The target is a DUF4926 domain-containing protein from Pseudomonadota.

Target sequence: MKYSLFDVVILTSDIPERGLKTGMKGAIIDVYSEQEEAYEVEFCDENGRTIDMLPLYANQLSPFE

Starting nanobody, numbered sequentially along the chain: QVQLVESGGALVQPGGSLRLSCAASGFTDDYYTMSWYRQAPGKEREWVAAINSYGGYTSYEDSVKGRFTISRDDARNTVYLQMNSLKPEDTAVYYCARSPLGRSQLYEYWGQGTQVTVSS

Co-folded model of the target and the binder:
Amino acid sequence: MKYSLFDVVILTSDIPERGLKTGMKGAIIDVYSEQEEAYEVEFCDENGRTIDMLPLYANQLSPFE
Amino acid sequence: QVQLVESGGALVQPGGSLRLSCAASGFTDDYYTMSWYRQAPGKEREWVAAINSYGGYTSYEDSVKGRFTISRDDARNTVYLQMNSLKPEDTAVYYCARSPLGRSQLYEYWGQGTQVTVSS
């Protein structure tokens, strides 16, 4: 699935070394490659504070409802 | 063999400035994020700032916005954290991290850290 800048997304599996868990909400803030579906994602806590930023493939994400 | 080495930590007075460096060597990844984290004694490590590899997008934790600037020198494979208007609560060991695009969390790389102490 391809995403666009500023789409809101959900992490679909844990990244334990970063303390990121399935269900955490993030936003697409850069597109590395549309063909490879590689994105920079910025994750936020429940108060909207940024808590991490890292590159992910689309298959690690799902759309936020 | 890959390596991240932080430097630049020092003792400074409140209101002072420091520039931290994170020199990277041995990496071949195309897509990655460089981040600074910090850990004060008895506290959990917290994310401070990040810069990505292509667009140069930067992001900051709220308490450092306007005071800290992350930047990158690709020719030296080095990321900097310019820290201005330092406060005692900025006292911590600062770590740089590199998160390459990949399917394994084992791709995350960390430096050994550099101590920043802000005290009068």

All structures and changes in binding described here came from computation, and none was measured.

The first variant, Leu106Gly in CDR3, was predicted to strengthen binding greatly. The leucine had only grazed target Glu17, and glycine did the same. Elsewhere, binder Tyr54 came to rest against target Asp30, while binder Tyr37 lost its hydrogen bond to target Asp52. Glycine allows backbone shapes that other residues resist, so it may have let the loop settle more comfortably. This variant became the parent.

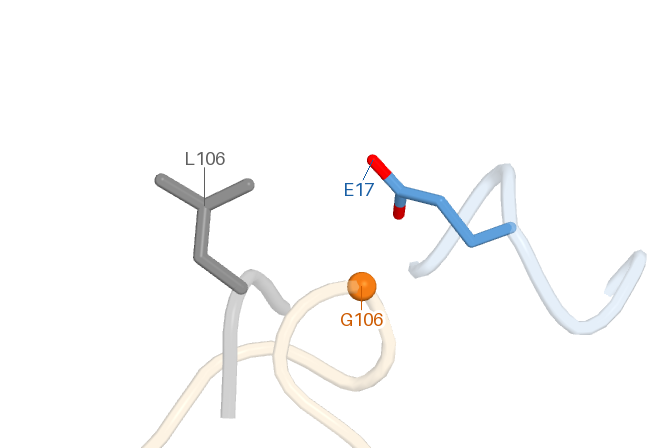
Leu106Gly beside target Glu17, with the old side chain in gray, the new residue in orange and the target in blue. Here and below, any dashes link polar atoms that lie close in one sampled model; the text counts only contacts that most of the models share.

Glu108Ile, also in CDR3, improved predicted binding. The glutamate had lain against target Arg18 and formed a salt bridge with it, whereas isoleucine only brushed target Glu17 and Arg18. Binder Tyr37 regained its hydrogen bond to target Asp52, and binder Leu101 lost contact with target Ala38. These contacts do not readily explain the gain, although a salt bridge can fail to repay the cost of stripping water from its charges. The mutation was carried forward with Leu106Gly.

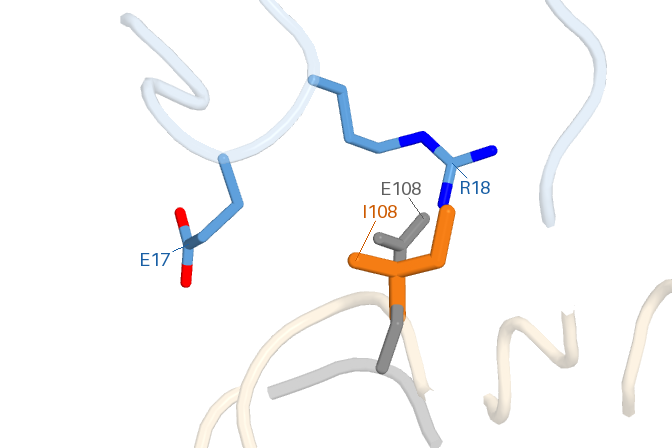
Glu108Ile with target Glu17 and Arg18.

In CDR2, Ser59His scored below the parent. Histidine preserved the serine's hydrogen bond to target Glu42 and added packing against target Ile29, Glu42 and Met53, but the salt bridge between binder Asp62 and target Arg49 disappeared. Making room for the ring may have cost more than its new contacts returned. Ser59 was retained.

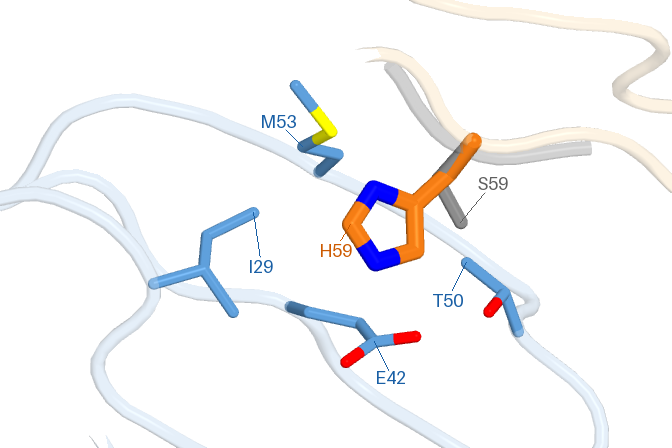
Ser59His among target Ile29, Glu42, Thr50 and Met53.

The CDR3 mutation Leu101Asp was strongly disfavored by the calculation. Leucine had rested on a largely nonpolar patch formed by target Pro55, Leu56 and Tyr57. With aspartate, the nanobody could not be placed reliably on the target, so there were no new contacts to interpret. A short, charged side chain is probably a poor match for such a surface, and the parent kept its leucine.

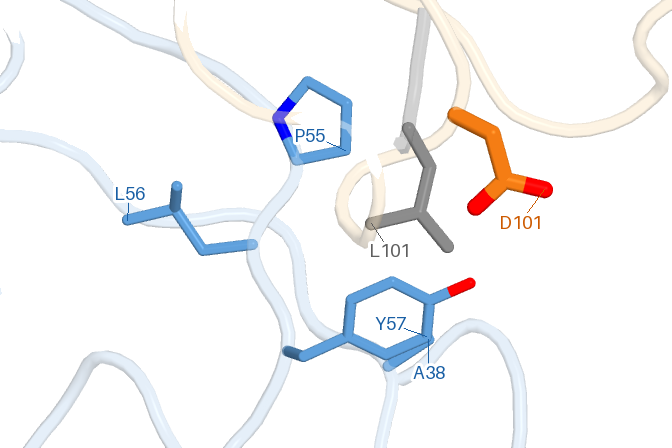
Leu101Asp overlaid on the parent's pose, with target Ala38, Pro55, Leu56 and Tyr57.

Gly106Arg was predicted to weaken binding sharply and was dropped. The CDR3 glycine lay just within reach of target Glu17, which might seem a natural partner for arginine, yet the variant gave no dependable model of the complex. Together with the leucine result, this suggested that small size or backbone freedom mattered more here than an opposite charge.

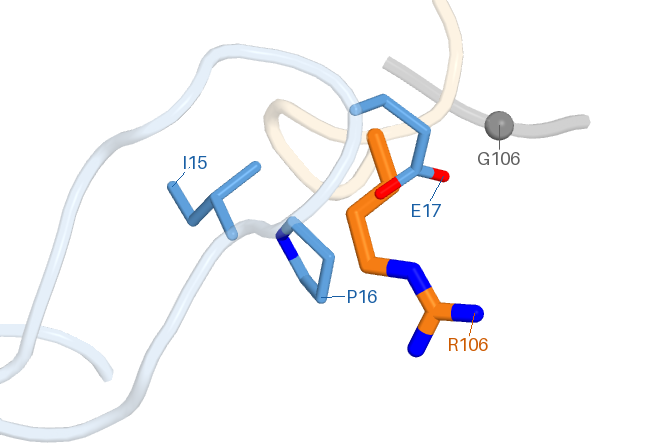
Gly106Arg placed on the parent's pose near target Ile15, Pro16 and Glu17.

Tyr57Phe, in CDR2, scored far below the parent and was rejected. Phenylalanine lay against target Ile29 and Met53, just as tyrosine had. The losses appeared nearby in the loop, where binder Asn52 no longer hydrogen-bonded to target Tyr32, nor the backbone of binder Gly55 to target Asp30. The penalty may therefore have come from a disturbance of CDR2, which would be missed by inspecting only the mutated residue.

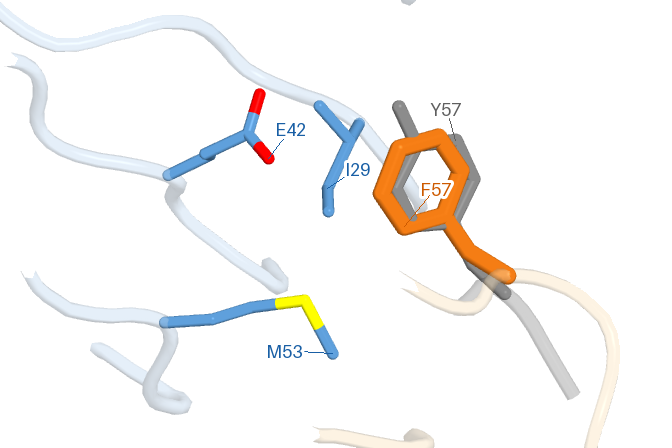
Tyr57Phe with target Ile29, Glu42 and Met53.

With Tyr57His at the same position, predicted binding was essentially unchanged. Histidine stayed against target Ile29, formed a hydrogen bond to its backbone, and exchanged contact with target Met53 for contact with Asp30. The new interactions plausibly made up for the lost one. With no clear gain, the parent kept tyrosine.

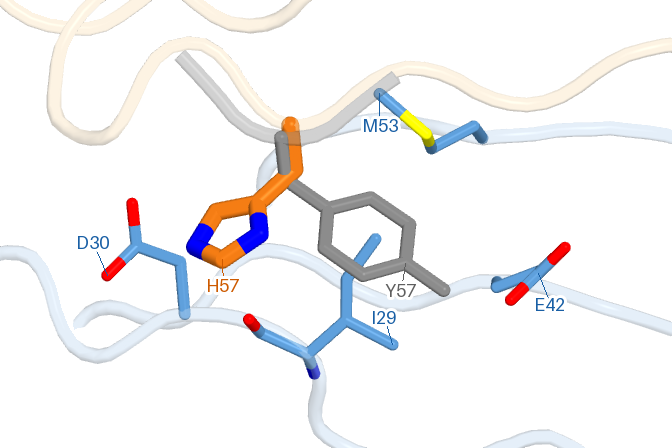
Tyr57His with target Ile29, Asp30, Glu42 and Met53.

In CDR1, Tyr31Arg was expected to hurt binding considerably. The parent's tyrosine spread across target Tyr32, Ser33 and Ala38 and hydrogen-bonded to target Glu36. Arginine formed a salt bridge with that glutamate, but its packing was limited to target Tyr32. The charge pair apparently could not replace the broad fit of an aromatic ring, and the variant was set aside.

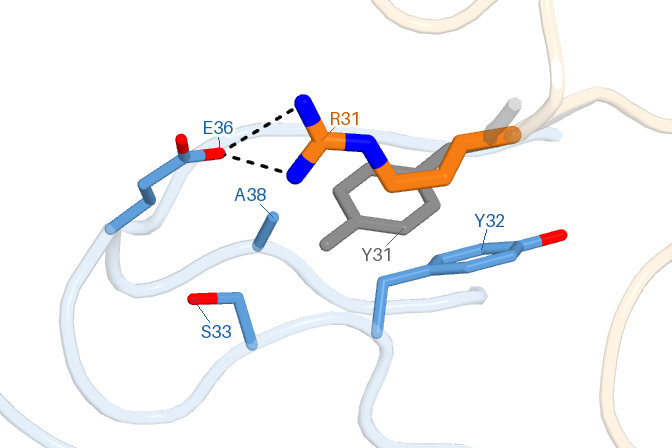
Tyr31Arg with target Tyr32, Ser33, Glu36 and Ala38.

Predicted binding was greatly reduced by Tyr32Val, at the neighboring CDR1 position. Binder Tyr32 had made a backbone hydrogen bond to the target's own Tyr32, while valine made no lasting contact. The nanobody shifted on the target, losing the backbone hydrogen bond from binder Gly55 to target Asp30 and the salt bridge from binder Asp62 to target Arg49. The tyrosine, which was kept, may support the shape of its loop: a side chain can matter even when the contact runs through the backbone.

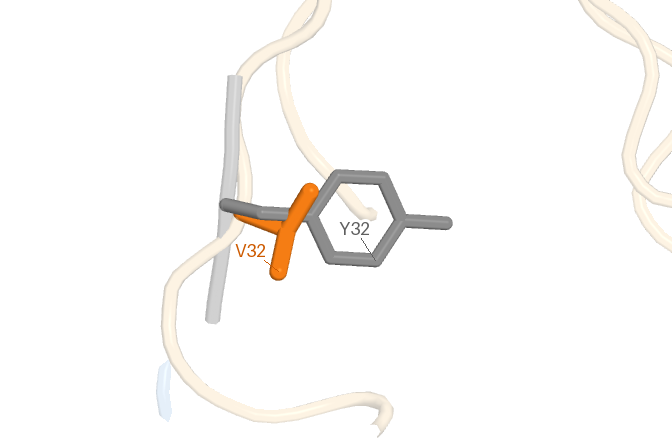
Tyr32Val, with the parent nanobody overlaid on the variant's pose.

Tyr31Asp scored far below the parent. It removed the CDR1 ring that had covered target Tyr32, Ser33 and Ala38, and no trustworthy binding pose emerged. Aspartate offers little packing surface and might also be repelled by target Glu36. Since both a positive and a negative replacement had fared badly, loss of the ring was the likeliest shared cause. Tyr31 stayed.

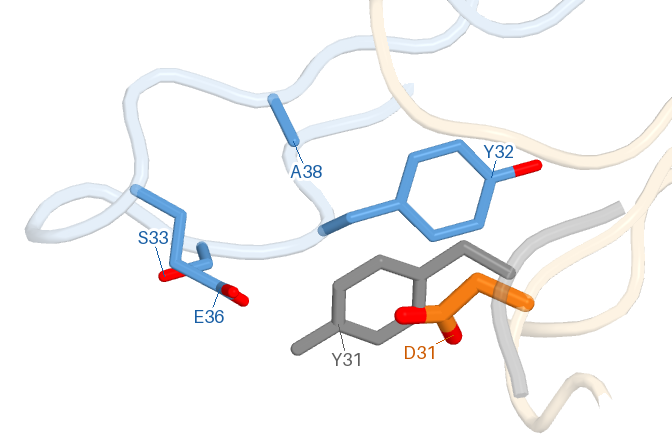
Tyr31Asp superimposed on the parent's pose, with target Tyr32, Ser33, Glu36 and Ala38.

Gln105Pro, in CDR3, was favored by the calculation. Glutamine had made no consistent contact with the target, whereas proline sat against target Gln60. The hydrogen bond between binder Tyr37 and target Asp52 was lost again. Besides adding a contact, proline restricts the backbone and may have held the loop in a shape suited to the target. It joined Gly106 and Ile108 in the new parent.

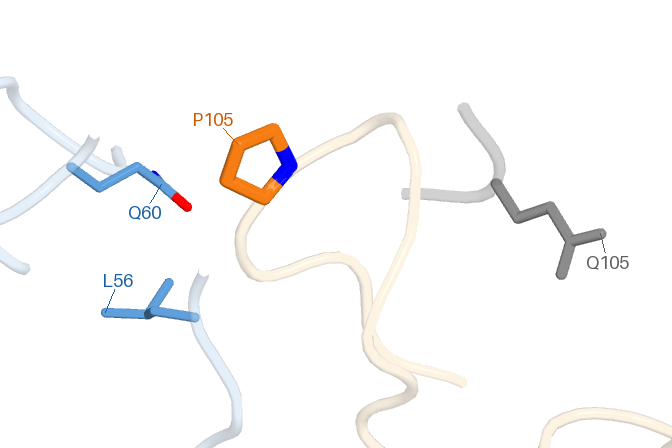
Gln105Pro near target Leu56 and Gln60, with the previous nanobody overlaid on the new pose.

Further along CDR3, Tyr107His left predicted binding about where it was. Tyrosine had only skimmed target Glu17 and Arg18. Histidine pressed against Glu17 and hydrogen-bonded to it, and binder Ile108 also gained contact with that glutamate. A hydrogen bond at the edge of an interface competes with water, which may be why it brought no clear benefit. The mutation was not adopted.

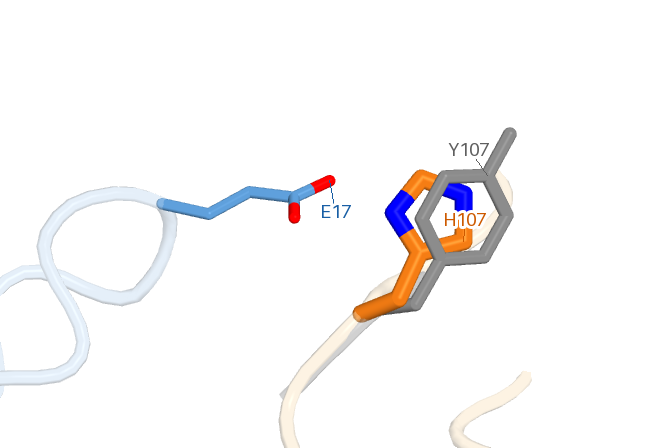
Tyr107His beside target Glu17.

Leu101Ala was predicted to weaken binding. Alanine still touched target Pro55 and Tyr57 but no longer reached target Leu56, while binder Tyr31 picked up packing against target Glu36. The smaller side chain probably left the nonpolar patch incompletely covered, and leucine remained in CDR3.

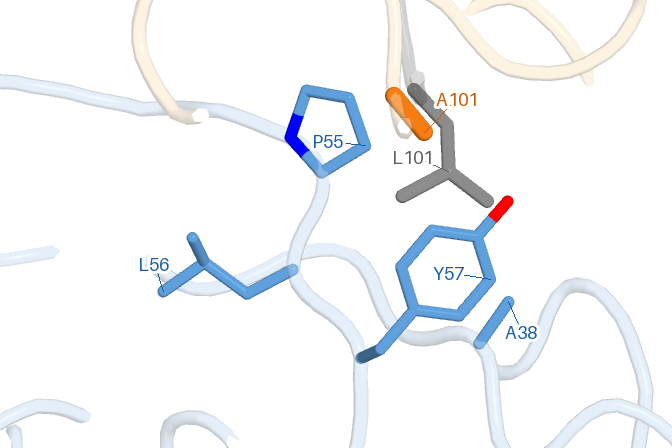
Leu101Ala with target Ala38, Pro55, Leu56 and Tyr57.

Back in CDR2, Tyr57Val scored about level with the parent and was not carried forward. Like histidine, valine contacted target Ile29 and Asp30 in place of Ile29 and Met53. Packing was lost between binder Tyr31 and target Ala38, and between binder Asp62 and target Arg49. Valine has neither a ring nor a hydroxyl, so the missing hydroxyl alone could not account for the phenylalanine result. Contact with target Asp30 may have given valine and histidine a compensation that phenylalanine lacked.

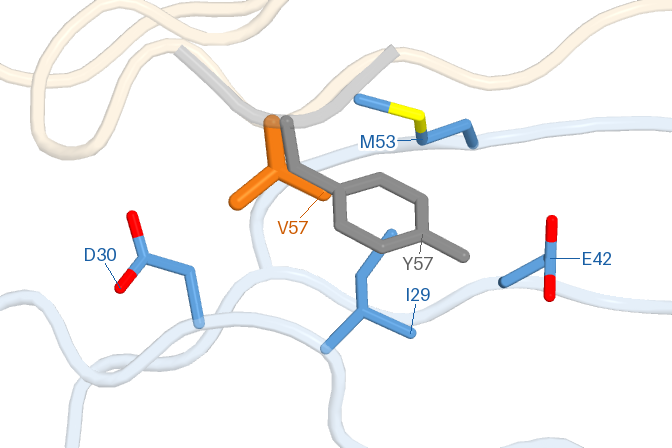
Tyr57Val with target Ile29, Asp30, Glu42 and Met53.

Tyr107Phe was expected neither to help nor to hurt. Both rings made only glancing contact with target Glu17 and Arg18, although binder Tyr31 lost its packing against target Ala38 in the variant. The hydroxyl at this CDR3 position seemed to contribute little, and the parent was left as it was.

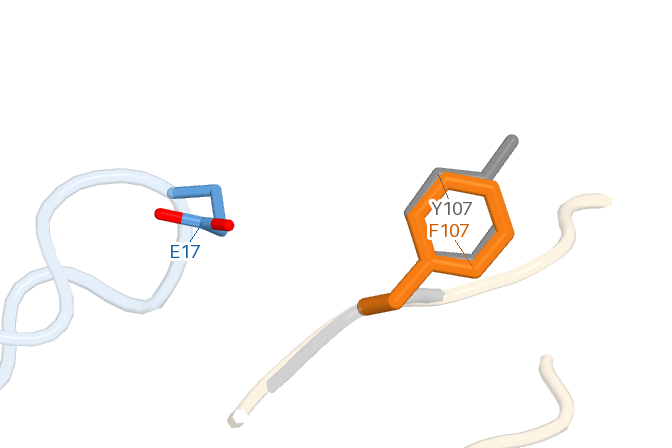
Tyr107Phe beside target Glu17.

Leu101Phe reduced predicted binding. Phenylalanine kept the leucine's contacts with target Pro55, Leu56 and Tyr57 and extended to target Tyr32 and Ala38, so the contacts alone do not explain the result. Taken with alanine and aspartate, it suggested that the patch prefers a nonpolar side chain of a particular size and shape. Leucine was again retained.

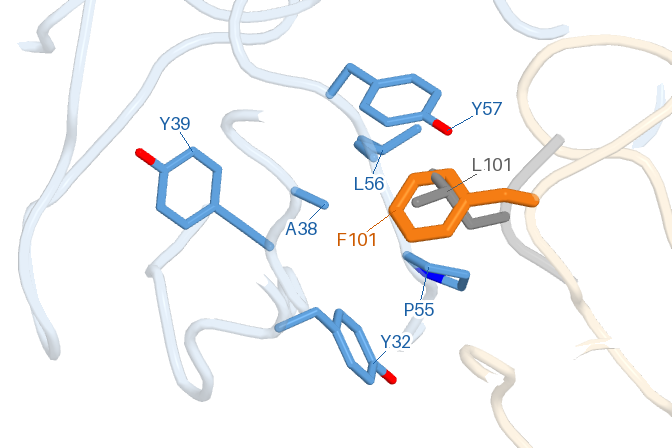
Leu101Phe among target Tyr32, Ala38, Tyr39, Pro55, Leu56 and Tyr57.

The calculation was largely indifferent to Tyr107Arg. Like tyrosine, arginine stayed at the fringe of target Glu17 and Arg18, forming no salt bridge, while binder Ile108 gained packing against Glu17. This CDR3 position had now tolerated nonpolar, polar and charged replacements, probably because the interface depends little on it. The parent kept Tyr107.

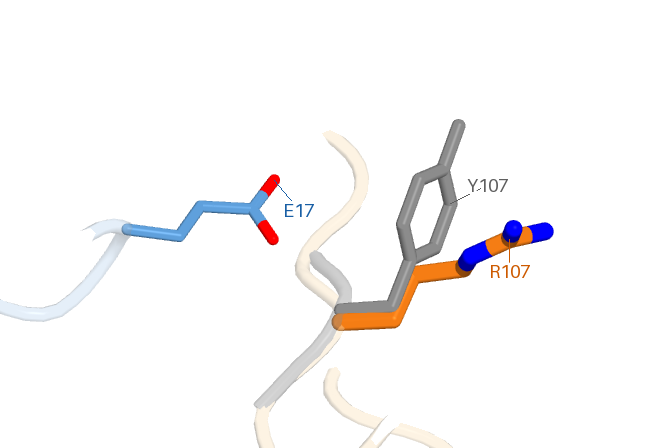
Tyr107Arg beside target Glu17.

Gly106Asp scored below the parent and was discarded. In this parent, which carried Pro105, the glycine made a backbone hydrogen bond to target Arg18. Aspartate had no persistent contact, and binder Pro105 came away from target Gln60. New hydrogen bonds joined binder Tyr37 to target Arg18 and the backbone of binder Gly102 to that of target Pro55, but evidently did not compensate. As with leucine and arginine, a side chain here may have interfered with the preferred shape of CDR3.

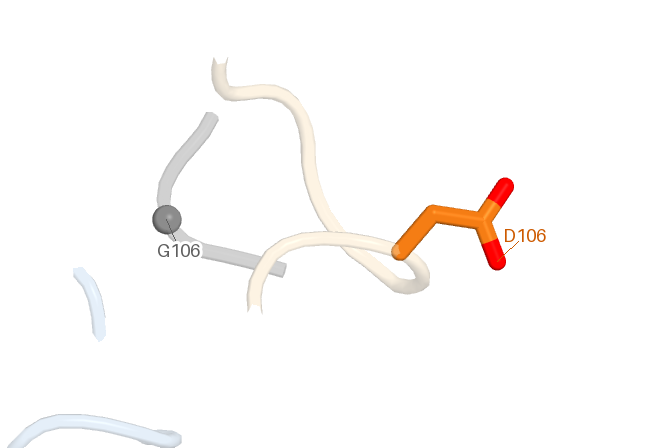
Gly106Asp, with the parent nanobody overlaid on the variant's pose.

The best design overall combined Gln105Pro, Leu106Gly and Glu108Ile, all in CDR3. Its predicted binding was greatly improved over that of the starting nanobody, and its interface was modelled with confidence.

Final sequence: QVQLVESGGALVQPGGSLRLSCAASGFTDDYYTMSWYRQAPGKEREWVAAINSYGGYTSYEDSVKGRFTISRDDARNTVYLQMNSLKPEDTAVYYCARSPLGRSPGYIYWGQGTQVTVSS

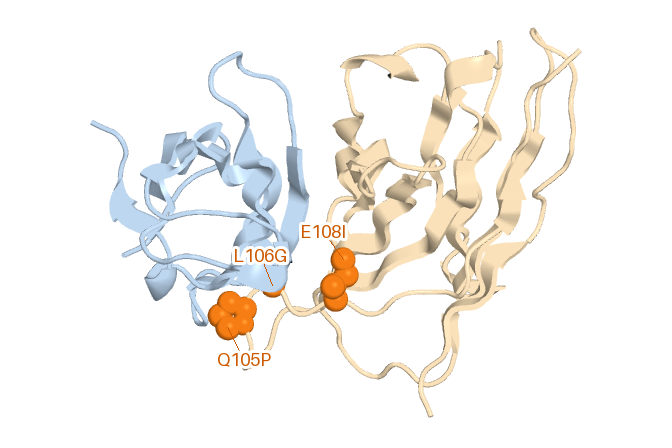
The whole final complex, with the target in pale blue, the nanobody in pale orange and Gln105Pro, Leu106Gly and Glu108Ile as orange spheres.

Against this target, the predictions favor well-fitted aromatic and nonpolar side chains at the main packing sites. In CDR1, they favor tyrosine at position 31, lying across target Tyr32, Ser33 and Ala38, and tyrosine at 32, which may support the loop. In CDR3, they favor a medium-sized nonpolar residue at 101, with leucine the best of those tried against target Pro55, Leu56 and Tyr57. The same loop did best with proline at 105 against target Gln60, glycine at 106 offering its backbone to target Arg18, and isoleucine in place of glutamate at 108. Position 107 leaves room for choice.

Polar contacts complete the modelled interface: binder Thr33 pairs with target Glu40, binder Asn52 with target Asp30 and Tyr32, binder Gly55 with target Asp30, and the small binder Ser59 with target Glu42. Binder position 57 rests on target Ile29 and accepts tyrosine, histidine or valine. From the framework, Trp47 covers target Thr50, Ile51 and Asp52, and Asp62 pairs with target Arg49, though neither framework residue was varied.

The predictions argue against charged residues at binder position 31, valine at 32, phenylalanine at 57, histidine at 59, a charged, smaller or bulkier residue at 101, and replacing the glycine at 106. They also give little reason to pursue extra contacts or salt bridges for their own sake, since side-chain fit and loop shape appeared to matter more.